# Shaping a minibinder for a Brassicaceae C2 domain-containing protein

Our target is a C2 domain-containing protein from Brassicaceae, possibly one domain of it: MSRESLLSAEKPTPRERLGVSSASALGQKGMTTRKLEITAVSAEGLLIGGKPVKKNAFVAFDIAGNYSNRAMRTEVCGDHPVWKENLETEFSLPPEKKEGFMYVRVYCEISGGKDKHVGTARVPIKDFTGEYAPEGFLQCLSYRLWDDYGKRNGIVNFSARIVPVSKPGLRPFWLR

We start from this minibinder: MVRFDIIKKDGRVIIFQLEDDEPLMSTSVRKGNTNPLKWFLKMLTPEQRKEVLRRIKPYLEELGIDPEDF

Here is the predicted structure of the unmutated complex.
């Protein structure tokens, strides 16, 4: 018995894919604050106009309702979409069982500082928090990206770890 | 020394990687989302990958996931 919605739960709406999120969706301040450590690893199978995206791609992480994470993106990649970049931000865990999402958006930088949207993944926060994502471990995560037309366009790979806001004590072992 | 702990819980196979009993990485795989396992395995040595795949094969089969997809 498969919940047919597993993949559809990961599919962002058109507004979510275009980088338009409801920044005012969360009015509940005072939720538990944690540090989110992300390693943006790579993306695979990216296409623009039927052609593979190899250069100038970057990925951005956008937690809905978290106004403090404005610079959570990678630099553009070199020869292929592999970043291996550490990013971190503070975010508030939703109380109890409230649903929350992180949007992972891949772009390709083109001339004049304009960015072409390649695809977006809608990631339930519960996939990298809670009882199946123990503190201290880097959770390896991978999601289907969806383009501006609601079609599949590659996958994105990253790791995530939630830690209390205190001292940075743990580092991903794969970083130099 | 690197070692792996593996559990099956709530329709998921969860794999923990430790070194000298310190946490390193983990992944969780389920029917309908197996991509995390694919890239987790790519980060292992060939020998570690063989060990993990051998050990998780029965769990994957119980969940209806084809081990040869990896």

Every structure and outcome here is a computed prediction that only experiments could confirm.

## The paired strand and the binder's nearby strands and loops

Our first candidate has lysine in place of Leu24, on the binder's third strand, and it ranks higher than the start. Either residue makes a backbone hydrogen bond with the target's Leu138, the kind of strand pairing that many side chains allow. Elsewhere, the binder's Arg30 gains a salt bridge to the target's Glu10, though nothing at position 24 itself explains the improvement. Lys24 is carried forward, and this design becomes the incumbent, our best so far.

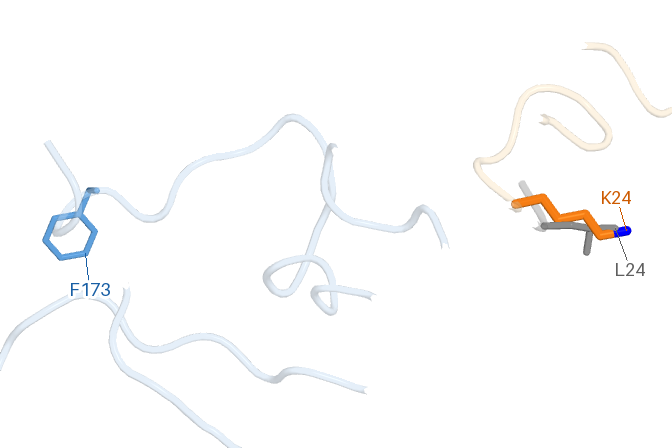
Lysine in place of Leu24, near the target's Phe173, with the old side chain gray, the new one orange and target residues blue. These views use one predicted model apiece and draw its polar contacts as dashes; the text follows the consensus of the predictions, so the two can differ.

Next we put glycine in place of Asp21, in a binder loop. The candidate ranks lower than the incumbent. Neither residue keeps in touch with the target, so the contacts offer no explanation, and Asp21 stays.

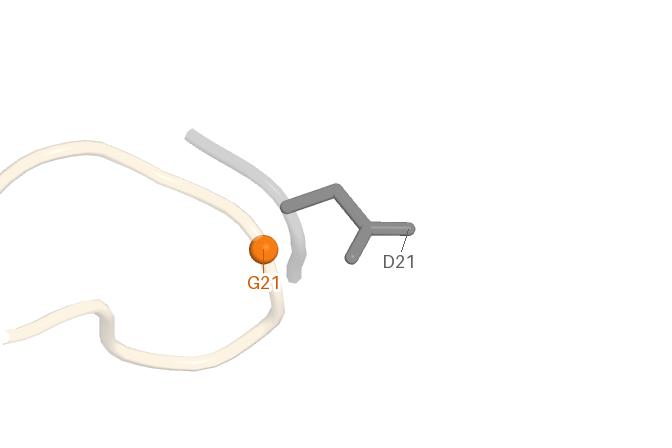
Glycine in place of Asp21, with no target residue close enough to draw.

What about asparagine in place of Lys9, on the binder's first strand? It ranks lower. The lysine forms a salt bridge with the target's Glu131, whereas the shorter, neutral asparagine only grazes that glutamate and its neighbor Tyr132. The site probably rewards both reach and positive charge, and we keep the lysine.

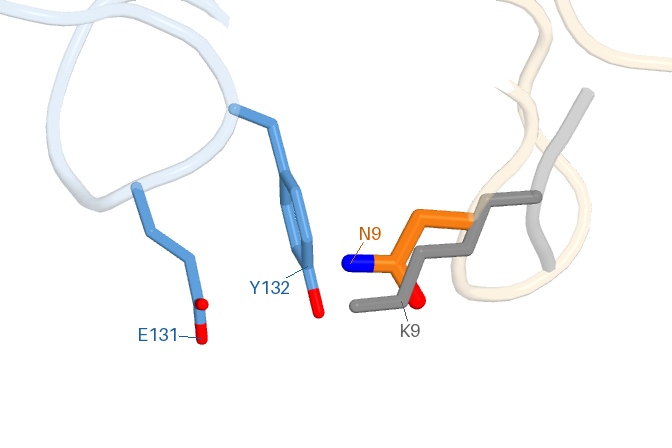
Asparagine in place of Lys9, beside the target's Glu131 and Tyr132.

## Around the target's Phe137

With isoleucine in place of Pro23, on the binder's third strand, the design ranks far lower. Proline rests against the target's Phe137, but with isoleucine the binder cannot be placed reliably, leaving no new contacts to interpret. Both side chains are nonpolar, so the difference may lie in proline's compact ring and its restraint of the backbone.

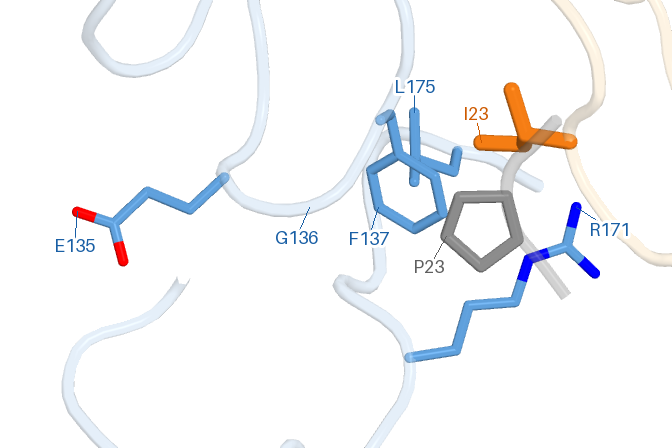
Isoleucine in place of Pro23, with the target's Glu135, Gly136, Phe137, Arg171 and Leu175.

On the binder's second strand, methionine in place of Phe16 ranks higher. The partners are the same before and after: the target's Pro134 and Phe137. Methionine is hydrophobic but flexible, and it plausibly settles against those two rings more comfortably than a rigid aromatic group can. Met16 joins Lys24 in the incumbent.

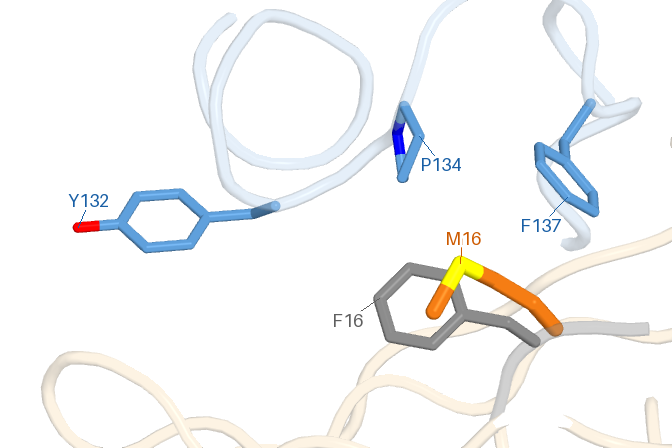
Methionine in place of Phe16, near the target's Tyr132, Pro134 and Phe137.

Now glycine in place of Asp21 returns, this time alongside Met16, and the ranking is essentially unchanged. Again, neither loop residue has a lasting contact with the target. The cost of a mutation can apparently depend on the design that receives it. The incumbent keeps its aspartate.

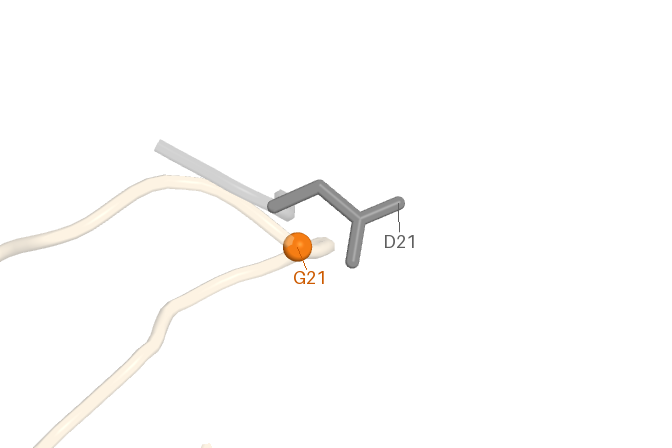
Glycine in place of Asp21, with no target residue within drawing range.

Tyrosine in place of Leu18, further along the second strand, ranks about level with the incumbent. Both side chains lean on the target's Phe137, which suggests that leucine already supplies the nonpolar surface needed here. Leu18 remains.

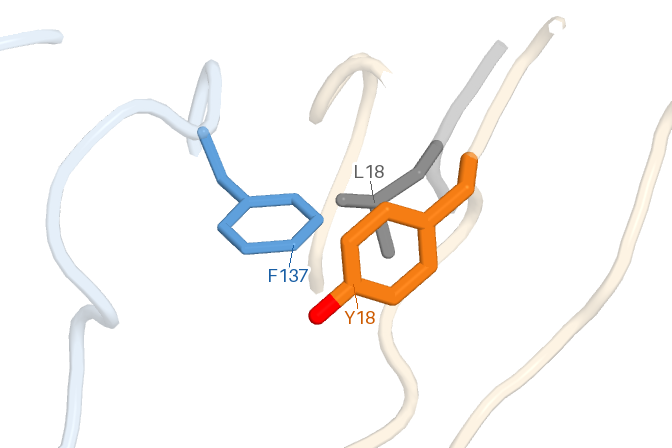
Tyrosine in place of Leu18, next to the target's Phe137.

The next candidate carries two mutations on that strand, tyrosine in place of Met16 and methionine in place of Gln17, and it ranks far lower. Position 16 still meets the target's Pro134 and Phe137, and position 17 still only brushes the latter. Further away, the binder's Lys9 loses its packing against the target's Glu131, and the binder's Met43 comes off the target's Cys140. A bulky ring at 16 may disturb how the binder sits, but we cannot separate the two mutations, and neither is kept.

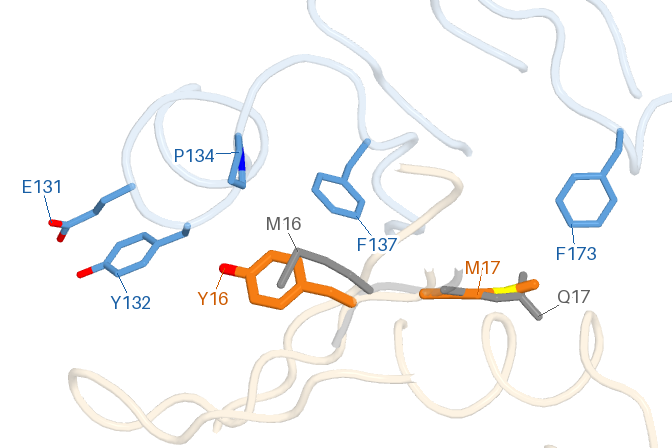
Tyrosine in place of Met16 and methionine in place of Gln17, with the target's Glu131, Tyr132, Pro134, Phe137 and Phe173.

Here is another pair: phenylalanine in place of Ile14 on the second strand, and asparagine in place of Pro23 on the third. Together they rank far below the incumbent. Position 14 keeps the target's Tyr132 but loses Pro134, while position 23 keeps the target's Phe137 but loses Gly136. The binder's Asp10 also gives up its hydrogen bond and packing with Tyr132, and its Lys9 no longer lies against Glu131. The fit along this whole target loop seems to loosen, although either mutation could be responsible.

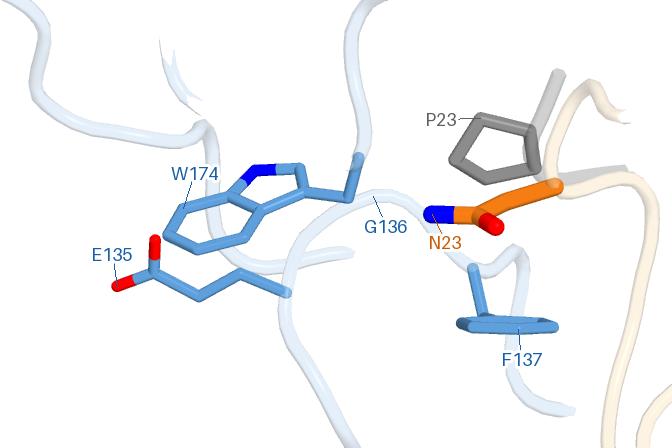
Asparagine in place of Pro23, near the target's Glu135, Gly136, Phe137 and Trp174.

## Along the binder's third strand

When we put phenylalanine in place of Arg30, the ranking hardly moves. Arginine makes salt bridges with the target's Glu10 and Asp127, and phenylalanine finds no stable partner. Those bridges seem to contribute little overall, perhaps because water competes for the charges. That also cautions us against crediting the Glu10 bridge for the first candidate's gain. Arg30 stays.

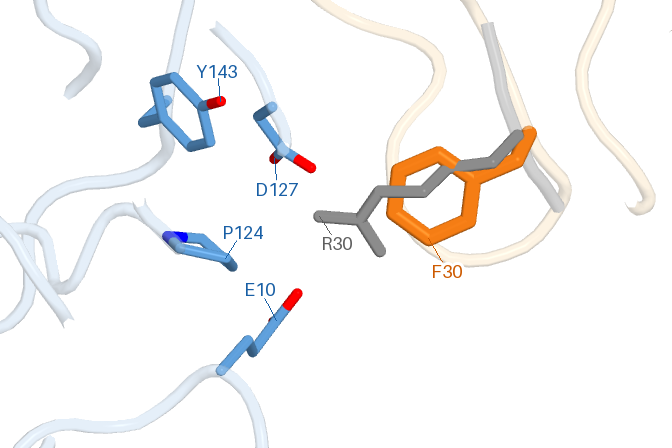
Phenylalanine in place of Arg30, with the target's Glu10, Pro124, Asp127 and Tyr143.

Tyrosine in place of Ser26 sends the ranking far lower. Serine sits at the heart of the strand pairing, with backbone hydrogen bonds to the target's Leu138 and Cys140, another hydrogen bond to Gln139, and contact with Phe137. With tyrosine, no trustworthy arrangement of the complex emerges. The likely reading is that a large ring has no room in a space that suits serine.

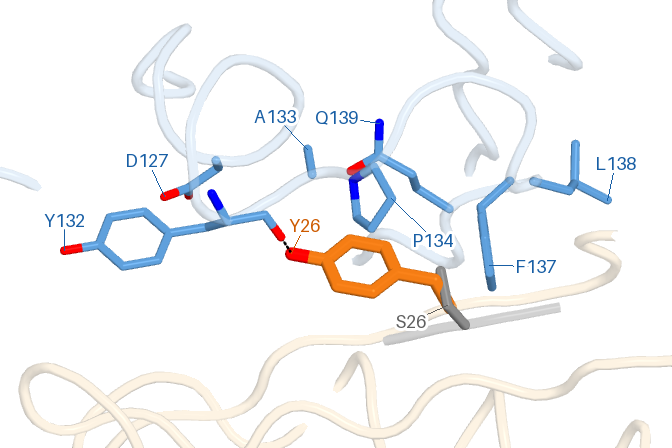
Tyrosine in place of Ser26, among target residues including Tyr132, Pro134, Phe137, Leu138 and Gln139.

Two positions along, we try proline in place of Ser28, and the candidate ranks higher. Serine only skims the target's Asp127, Tyr132 and Gln139, whereas proline nestles against Gln139 and Leu141. Proline often disrupts strands because it lacks a backbone amide hydrogen, but here its ring appears to fill an underused space. The incumbent now carries Met16, Lys24 and Pro28.

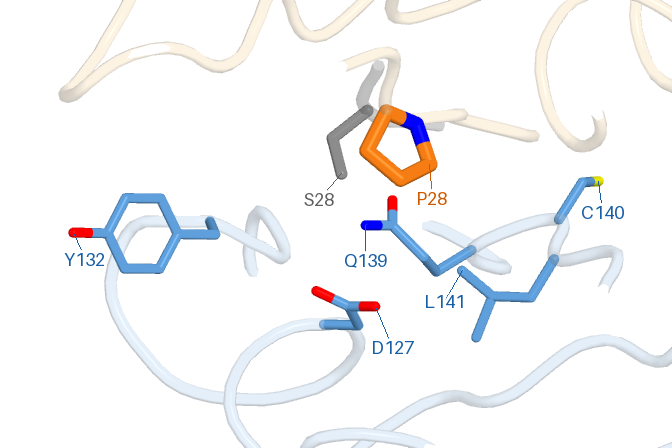
Proline in place of Ser28, with the target's Asp127, Tyr132, Gln139, Cys140 and Leu141.

## The patches at the target's Leu141 and Pro134

Now we combine leucine in place of Lys24, restoring the starting residue, with leucine in place of Pro36, in the binder's first helix. The pair ranks higher. Position 24 keeps its backbone bond to the target's Leu138, and position 36 still touches the target's Leu141. Nearby, the binder's Pro28 trades the target's Gln139 for Asp127, and the binder's Trp39 trades the target's Phe158 for Ser142. This comparison alone cannot tell us which leucine helps, and both enter the incumbent.

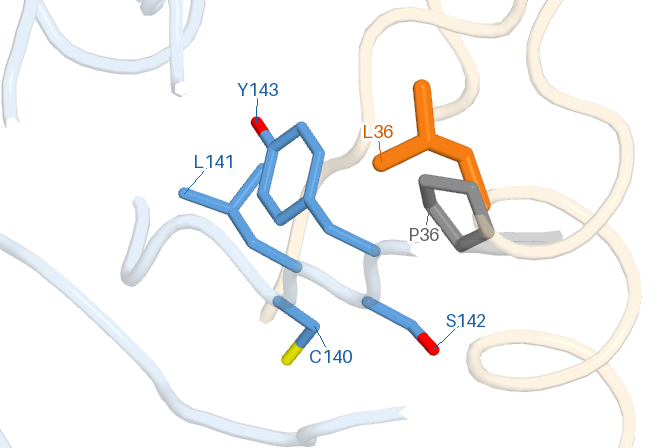
Leucine in place of Pro36, beside the target's Cys140, Leu141, Ser142 and Tyr143.

Suppose we put proline in place of Leu36 and leave Leu24 alone. That candidate ranks far lower. Leucine touches only the target's Leu141, while proline touches Cys140 and Ser142 as well, but the whole binder shifts. Its Thr27 gains packing against the target's Cys140, and its Trp39 reaches the target's Phe158 and Ser159. Meanwhile its Lys9 loses both packing and salt bridge with the target's Glu131, and its Ile14 leaves the target's Tyr132. So Leu36 matters in this background, probably by seating the helix in a way that preserves those distant contacts.

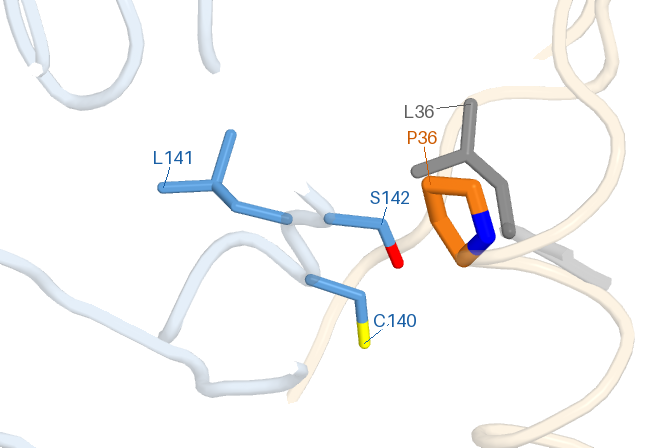
Proline in place of Leu36, with the old binder laid onto the new pose, near the target's Cys140, Leu141 and Ser142.

Back on the second strand, phenylalanine in place of Met16 ranks far lower. Both residues contact the target's Pro134 and Phe137. With the ring present, however, the binder's Ile14 and Ser26 lose touch with Pro134, and its Pro28 parts from the target's Asp127. This supports the idea that methionine lets its neighbors close in, and the incumbent stands.

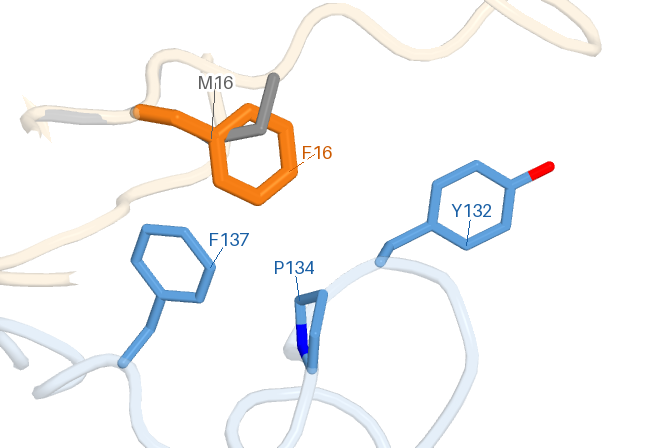
Phenylalanine in place of Met16, with the old binder laid onto the new pose, near the target's Tyr132, Pro134 and Phe137.

## The whole interface

The best design overall has methionine in place of Phe16, proline in place of Ser28 and leucine in place of Pro36. It ranks far higher than the start, and its interface is predicted with confidence.

Here is its sequence: MVRFDIIKKDGRVIIMQLEDDEPLMSTPVRKGNTNLLKWFLKMLTPEQRKEVLRRIKPYLEELGIDPEDF

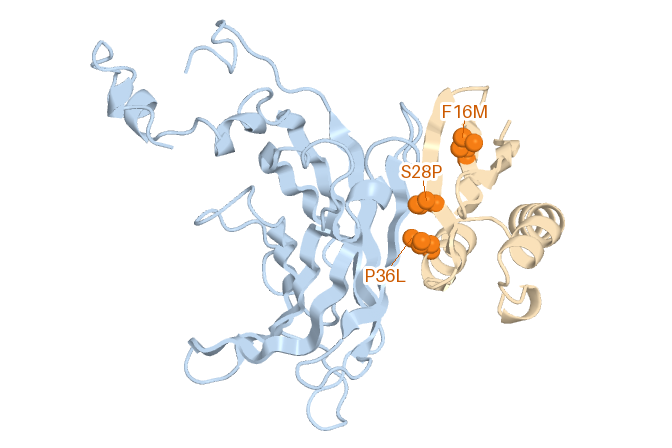
The whole final complex, with the target pale blue, the binder pale orange and side chains that differ from the start as orange spheres.

So what does this target want? The predictions favor a binder strand that pairs through positions 24 and 26 with the backbone of the target's Leu138 and Cys140. That strand does best with a small serine at 26 and prolines at 23 and 28.

Against the target's loop from Glu131 to Phe137, they favor a long, positive lysine at binder position 9 and a flexible methionine at 16, flanked by the nonpolar Ile14 and Leu18. In the binder's helix, they favor leucine at 36 against the target's Leu141. The binder's Trp39 also makes broad contact there, although no candidate tests it.

Binder positions 18 and 30 tolerate the replacements tried, and glycine at 21 brings no benefit. The predictions argue against aromatic rings at 16 or 26, a short neutral residue at 9, giving up proline at 23, and returning to proline at 36.